# Mutating a minibinder against endonuclease YncB

A lone tryptophan sits among aliphatic side chains and several arginines in the site addressed here on endonuclease YncB, a thermonuclease-family protein from Rhodospirillales.

Target sequence: MEGDTLSIKGAPVRLMGIDAPDVGQKCRNRYGHELDCFRIATAVLASLIKDQEVTCTIAERDRNGQQLGECRVLGVDLGAAMVARGWAFAYRSLSPAYASSEAFAQSRRLGLWAGQVEKPWQWRSRQQREQAR

Starting binder, a helical protein of 82 residues: MNAFSPEGYESLSPEIAELIEALRDAFVEVADKKVAGGISADQYAEGMRVLSRYELKYLAGQEVDPEDLKEEIKKVVEKLRQ

In silico complex, binder last:
């Protein structure tokens, strides 16, 4: 389970259009102290679905068969919730749906926006380049 | 449905939204200061879990008792002090 991926009846579903901190990714709070932002973002998503019926609409599958979809609890879009609270970024090249949620979180300096954070896709690209040496 | 946008907040009770924001800010202030003192990611996440639960109820149009919200956040903040 991650801040952008949940388990539905034992099968993973990636929330389409968002990107949360990846395994091993840290950030810093407003005082410059390091936080385990992967673990916090994961816990936030877990709390939104705890003891709730989750409804997902699968939009597509990636080349590995990973389901990508939109999931809701009580009619609330979980992707929007994660982005608006600042615990995931809007991945606008895949979907424009969360741009307003991200602007809200950014303007209010919520979650990841309160301090220093590298975008997860940039962090992953840097990790891959370092591993390829 | 984009209830977590500035437009969504303006279309719901602004008093409850302002309370949620104030309590988040208070929790985050205490938690951020405690990070240098050894607070775990799990302790930080517990406050986020409480806030997320109330925010979900609020955005789903469910009744939010402001005194319950205040008391739950107070409990989480008190645990951070221990």
């Amino acid at each position: 389970m991650e801040g952008d991926t949940l388990s539905i009846k034992g099968a993973p579903v990636r929330l389409m259009g968002i990107d949360a901190p990846d395994v091993g990714q840290k950030c810093r709070n407003r005082y410059g102290h390091e936080l385990d932002c992967f673990r916090i973002a994961t816990a936030v998503l877990a709390s939104l679905i705890k003891d709730q019926e989750v409804t997902c609409t699968i939009a597509e599958r990636d080349r590995n068969g990973q389901q990508l979809g939109e999931c809701r609890v009580l009619g609330v879009d979980l992707g929007a919730a994660m982005v608006a609270r600042g615990w995931a970024f809007a991945y606008r090249s895949l979907s424009p749906a969360y741009a307003s949620s991200e602007a809200f979180a950014q303007s209010r300096r919520l979650g990841l926006w309160a301090g220093q954070v590298e975008k997860p896709w940039q962090w992953r690209s840097r990790q891959q380049r370092e591993q390829a040496r | 449905m984009n209830a977590f946008s500035p437009e969504g907040y303006e279309s719901l009770s602004p008093e409850i939204a302002e309370l949620i924001e104030a309590l988040r800010d208070a929790f985050v202030e205490v938690a951020d200061k405690k990070v240098a003192g050894g607070i775990s990611a799990d302790q930080y996440a517990e406050g986020m879990r409480v806030l997320s639960r109330y925010e979900l109820k609020y955005l789903a149009g469910q009744e939010v008792d402001p005194e319950d919200l205040k008391e739950e956040i107070k409990k989480v903040v008190e645990k951070l002090r221990q």

All structures and binding effects here are computational estimates that only experiments could confirm. Each mutant is built on, and compared with, the best design so far, called the template. Mutations always refer to the binder.

## p.Lys33Tyr and p.Glu55Tyr

In the starting template, Lys33 of helix 2 rests against target Tyr31, and Glu55 of helix 3 forms a salt bridge with target Arg85. With tyrosine at both positions, predicted affinity falls sharply. No reliable complex emerges; lost charge pairing and added bulk are both plausible causes.

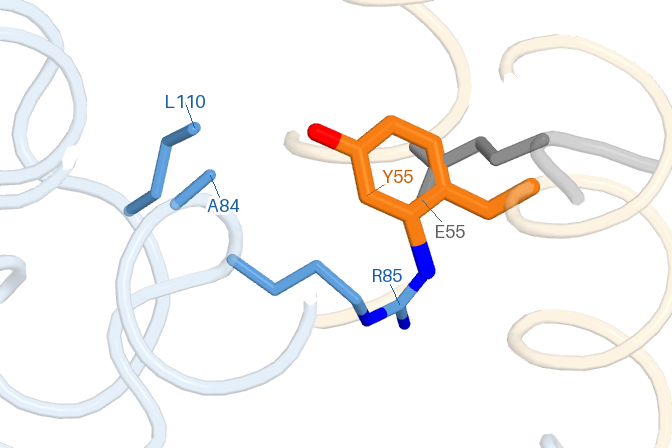
The p.Glu55Tyr mutation, with the old side chain gray, the new one orange, and target Ala84, Arg85 and Leu110 blue. Throughout, dashed lines are the polar contacts of just the one model drawn; a bond that most other predictions lack is treated as absent in the text.

## p.Glu21Gln and p.Glu55Gln

Binder Glu21, in helix 2, pairs with target Arg108, as Glu55 does with target Arg85. Converting both to amides makes the mutant far inferior by the score. Its placement is uncertain, perhaps because glutamine keeps glutamate's shape without its attraction to arginine.

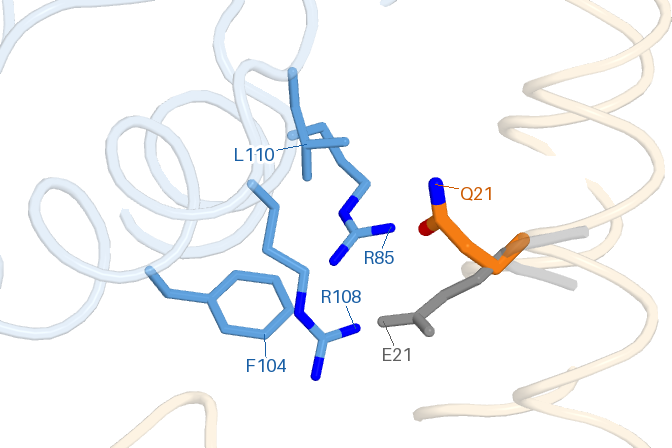
The p.Glu21Gln mutation with target Arg85, Phe104 and Arg108.

## p.Lys33Asn and p.Ala45Leu

Binder Lys33 leans on target Tyr31, while Ala45 in helix 3 grazes target Ile40 and Ala43. This mutant is much less likely to bind, by the model, and docks unconvincingly. Leucine may crowd the target helix, or asparagine may cover the tyrosine poorly.

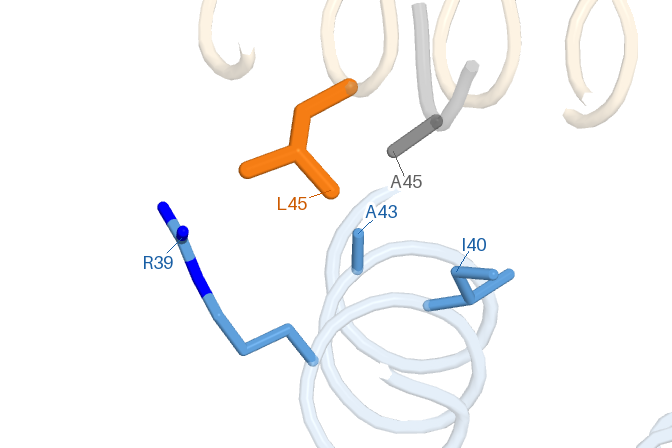
The p.Ala45Leu mutation with target Arg39, Ile40 and Ala43.

## p.Glu55Gln and p.Gln62Ser

Binder Glu55 bridges to target Arg85, and the binder's loop residue Gln62 brushes target Leu74. Predicted affinity falls. Gln55 still lies against the arginine and hydrogen-bonds to it, while Ser62 has no steady partner. A neutral hydrogen bond may be an incomplete substitute for an ion pair.

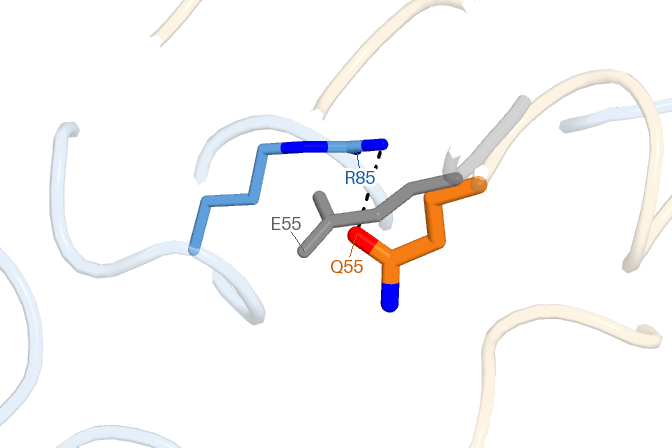
The p.Glu55Gln mutation with target Arg85.

## p.Tyr44Lys and p.Leu59Lys

On binder helix 3, Tyr44 covers target Leu35 and Ile40, and Leu59 just reaches target Val76. The double lysine mutant is far inferior by the score. It has no dependable binding mode, probably because charges suit these nonpolar surfaces poorly.

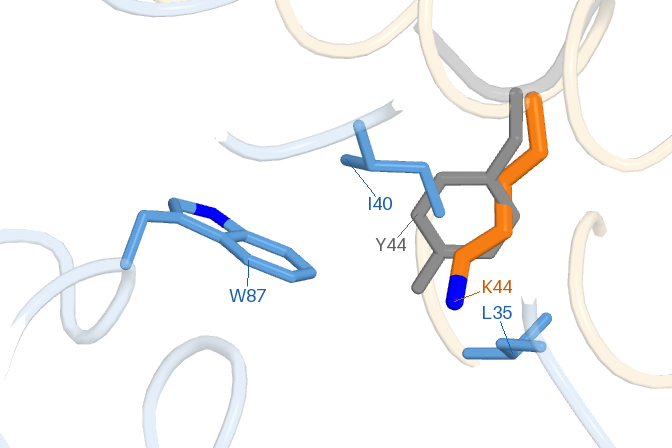
The p.Tyr44Lys mutation overlaid on the template pose, with target Leu35, Ile40 and Trp87.

## p.Asp32Asn and p.Asp42Gln

Asp32 of binder helix 2 engages three target residues, hydrogen-bonding to Asn29, pairing with Arg30 and touching Tyr31. Asp42 of helix 3 pairs with target Arg39. Neutralizing both makes predicted affinity fall steeply. The complex becomes uncertain, suggesting that at least one of these charges matters.

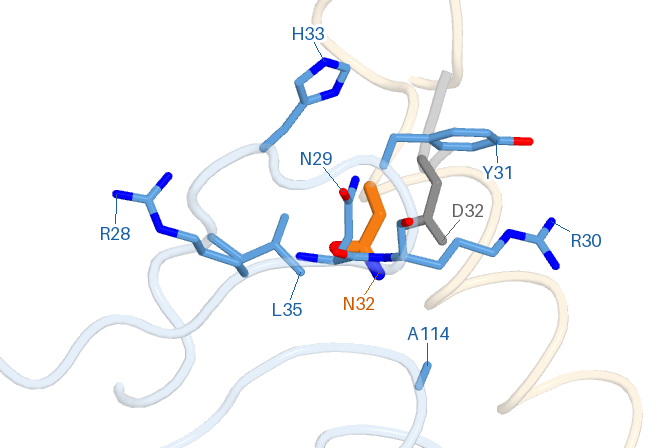
The p.Asp32Asn mutation overlaid on the template pose, with target Asn29, Arg30 and Tyr31.

## p.Phe4Met and p.Ala60Phe

Phe4, in the binder's opening loop, lies across target Val76, Ala80, Ala81, Ala84 and Arg85; Ala60 in helix 3 meets target Leu74. By the model, binding becomes much less likely. No clear arrangement results. Methionine may lack the ring's broad surface, or Phe60 may be too large.

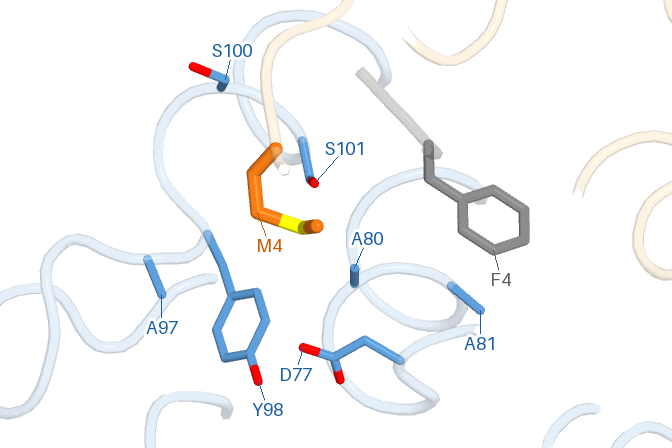
The p.Phe4Met mutation overlaid on the template pose, with target residues including Ala80, Ala81 and Tyr98.

## p.Ser5Gly and p.Glu55Lys

The binder's loop residue Ser5 has no lasting target contact, whereas Glu55 pairs with target Arg85. The mutant proves far inferior by the score and cannot be placed reliably. Lysine probably repels the arginine, and glycine may loosen the loop.

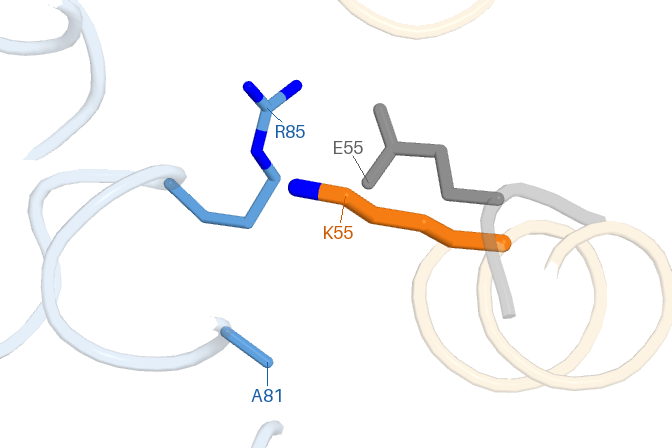
The p.Glu55Lys mutation overlaid on the template pose, with target Ala81 and Arg85.

## p.Asp32Met and p.Gln62Phe

Binder Asp32 holds the polar network at target Asn29 and Arg30, and Gln62 skims target Leu74. With both made hydrophobic, predicted affinity falls sharply. The new contacts are unresolved, but methionine's inability to replace a carboxylate is a likely contributor.

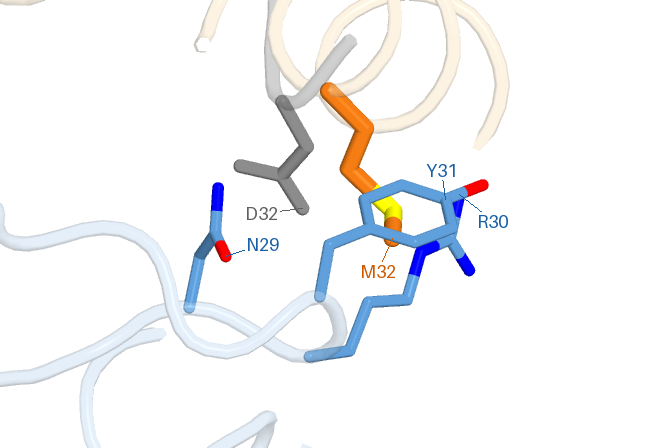
The p.Asp32Met mutation overlaid on the template pose, with target Asn29, Arg30 and Tyr31.

## p.Met48Leu and p.Ser52Ala

Midway along binder helix 3, Met48 contacts target Val44 and Trp87, while Ser52 lightly touches target Val44, Ser47 and Leu48. Predicted affinity rises, and this mutant becomes the template.

Binder Leu48 keeps both of methionine's partners, and Ala52 settles against target Leu48, although binder Phe4 loses target Ala80. Leucine is less flexible than methionine, and alanine is less polar and more helix-favoring than serine. Either change could suit this hydrophobic patch.

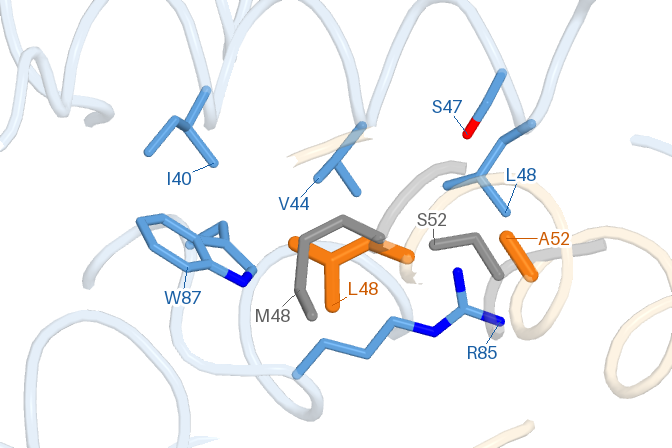
The p.Met48Leu and p.Ser52Ala mutations with target Val44, Ser47, Leu48 and Trp87.

## p.Phe4Leu and p.Val35Leu

In the new template, Phe4 touches target Ala81, Ala84 and Arg85, and Val35 of helix 2 touches target His33 and Leu35. The mutant is inferior by the score. Binder Leu35 adds target Asn29, and binder Glu29 gains a salt bridge to target Arg30, but Leu4 holds no steady contact. Losing the aromatic packing appears to outweigh the gains.

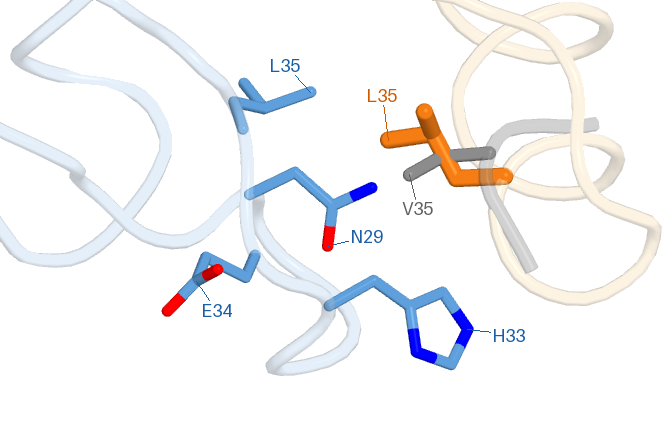
The p.Val35Leu mutation with target Asn29, His33 and Leu35.

## p.Ala3Met and p.Ala36Leu

Ala3 in the binder's opening loop has no regular partner; Ala36 in helix 2 sits against target His33. Enlarging both leaves the mutant much less likely to bind, by the model. Yet Met3 reaches target Val76, Leu36 keeps the histidine, and binder Leu56 gains target Leu48. These contacts do not explain the loss.

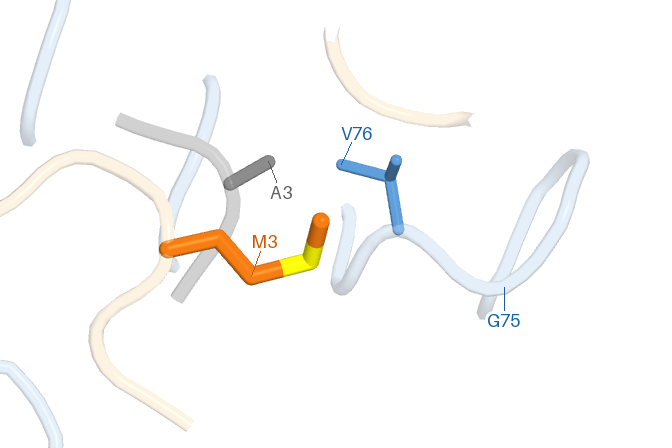
The p.Ala3Met mutation with target Gly75 and Val76.

## p.Glu29Ile and p.Glu55Val

Glu29 of binder helix 2 grazes target Arg30 and Tyr31, and Glu55 retains its bridge to target Arg85. Predicted affinity falls steeply, with no trustworthy docking. Removing two acids beside target arginines probably weakens charge complementarity.

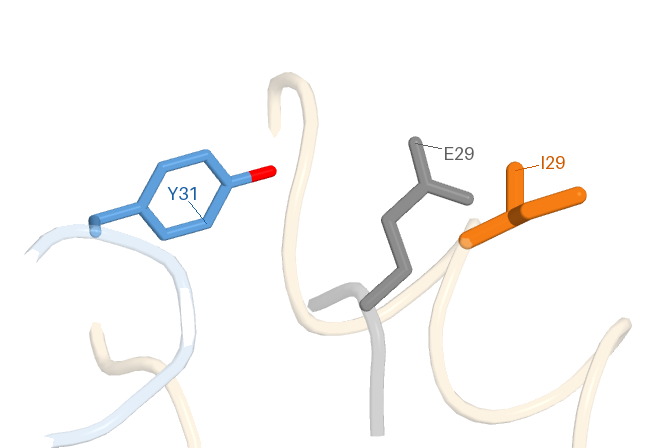
The p.Glu29Ile mutation overlaid on the template pose, with target Tyr31.

## p.Asp32Tyr and p.Ala45Phe

Binder Asp32 bonds to target Asn29 and Arg30, while Ala45 only brushes target Ala43. Two aromatic replacements give a mutant far inferior by the score. Its orientation is unsettled; a broken polar network, crowding, or both may be responsible.

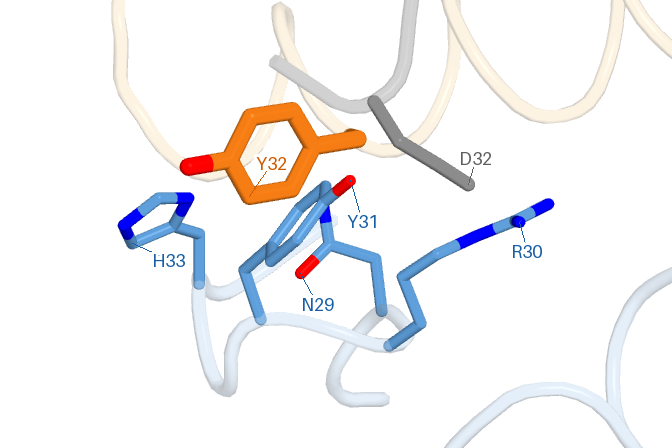
The p.Asp32Tyr mutation overlaid on the template pose, with target Asn29, Arg30, Tyr31 and His33.

## p.Arg24Ile and p.Glu55Arg

Arg24 of binder helix 2 places a like charge near target Arg85, the partner of binder Glu55. The mutant is less likely to bind, by the model.

Ile24 now touches target Arg85, but so does Arg55, bringing positive charge back beside it. Binder Glu21 switches its bridge from target Arg108 to Arg85, binder Asp25 pairs with both, and binder Phe4 loses target Ala84 and Arg85. The new bridges may partly cushion the charge reversal.

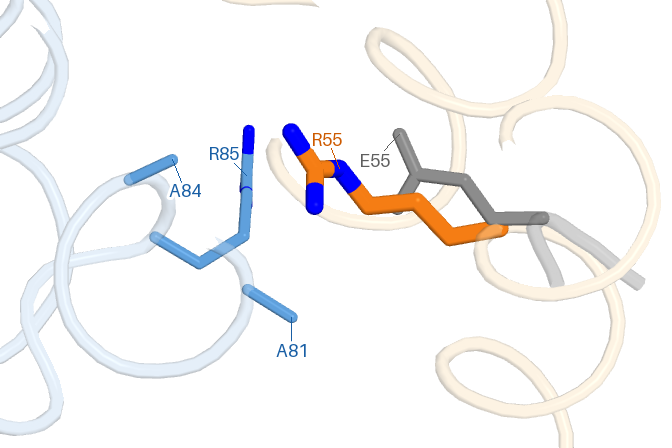
The p.Glu55Arg mutation with target Ala81, Ala84 and Arg85.

## p.Tyr44His and p.Arg49Phe

In binder helix 3, Tyr44 lies on target Leu35 and Ile40, and Arg49 on target Ser47. Predicted affinity falls sharply, although both replacements keep those partners. Binder Phe4 trades target Arg85 for Ala80, binder Pro6 and Tyr9 gain target Ser100 and Phe104 respectively, and binder Leu56 loses target Leu74. The contacts offer no clear explanation, though the smaller, more polar histidine may cover its patch less well.

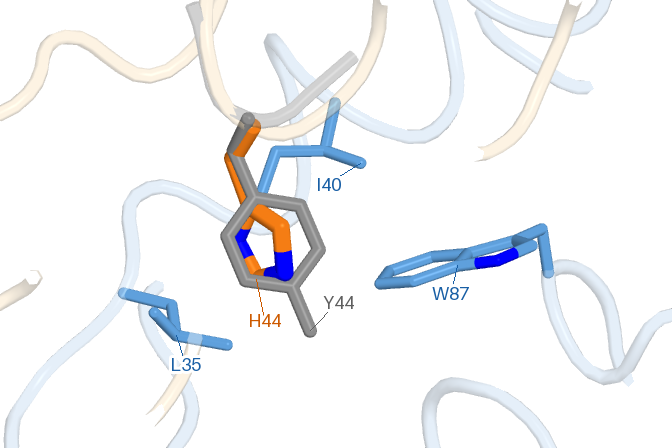
The p.Tyr44His mutation with target Leu35, Ile40 and Trp87.

## p.Glu29Asp and p.Val76Ile

Binder Glu29 lightly contacts target Arg30 and Tyr31, while the binder's own Val76, in helix 4, has no steady target contact. The mutant is superior by the score and becomes the template.

Asp29 merely grazes target Tyr31, and Ile76 still lacks a target partner. Elsewhere, binder Phe4, Arg49 and Arg53 gain target Ala80, Ala43 and Ser47 respectively, while binder Leu48 loses target Val44. A subtle resettling of the helices is possible, but neither mutation can be credited alone.

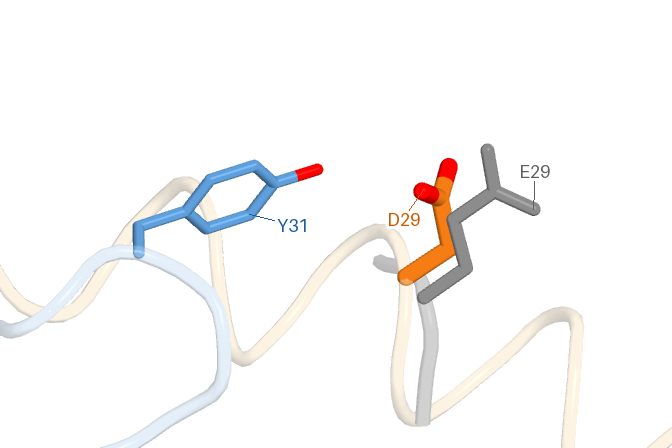
The p.Glu29Asp mutation with target Tyr31.

## The resulting design

The best design carries p.Glu29Asp, p.Met48Leu, p.Ser52Ala and p.Val76Ile. It is far superior to the start by the score, and its interface is predicted with confidence.

Final sequence: MNAFSPEGYESLSPEIAELIEALRDAFVDVADKKVAGGISADQYAEGLRVLARYELKYLAGQEVDPEDLKEEIKKIVEKLRQ

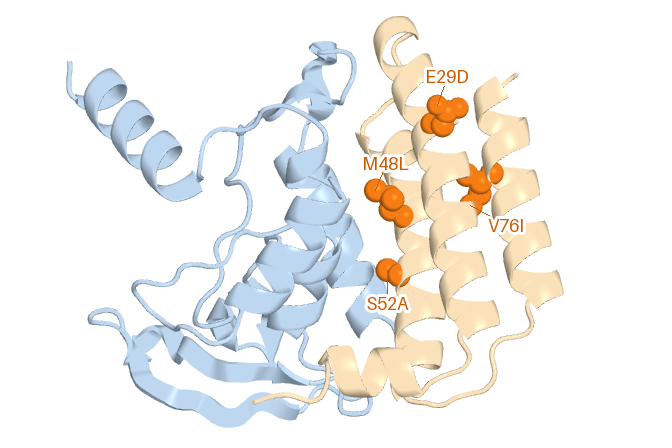
The final complex, with the target pale blue, the binder pale orange and the mutated side chains as orange spheres.

## What the target asks of a binder

The predictions favor a nonpolar center flanked by acids. On helix 3, aromatic Tyr44 covers target Leu35 and Ile40, binder Leu48 meets target Trp87, and small Ala52 joins Leu56 against target Leu48. Binder Phe4 adds a ring over target Ala80 and Ala84. Around these, binder Asp32, Asp42 and Glu55 pair with target Arg30, Arg39 and Arg85 respectively.

Because the mutations come in pairs, preferences at single positions remain inferences. Still, every mutant that replaces binder Asp32, Glu55, Phe4 or Tyr44 fares worse, as does every one that enlarges binder Ala36, Ala45 or Ala60. The predictions favor conservative adjustments that keep these acids and rings, and disfavor charge on the nonpolar patch or bulk where the alanines face the target.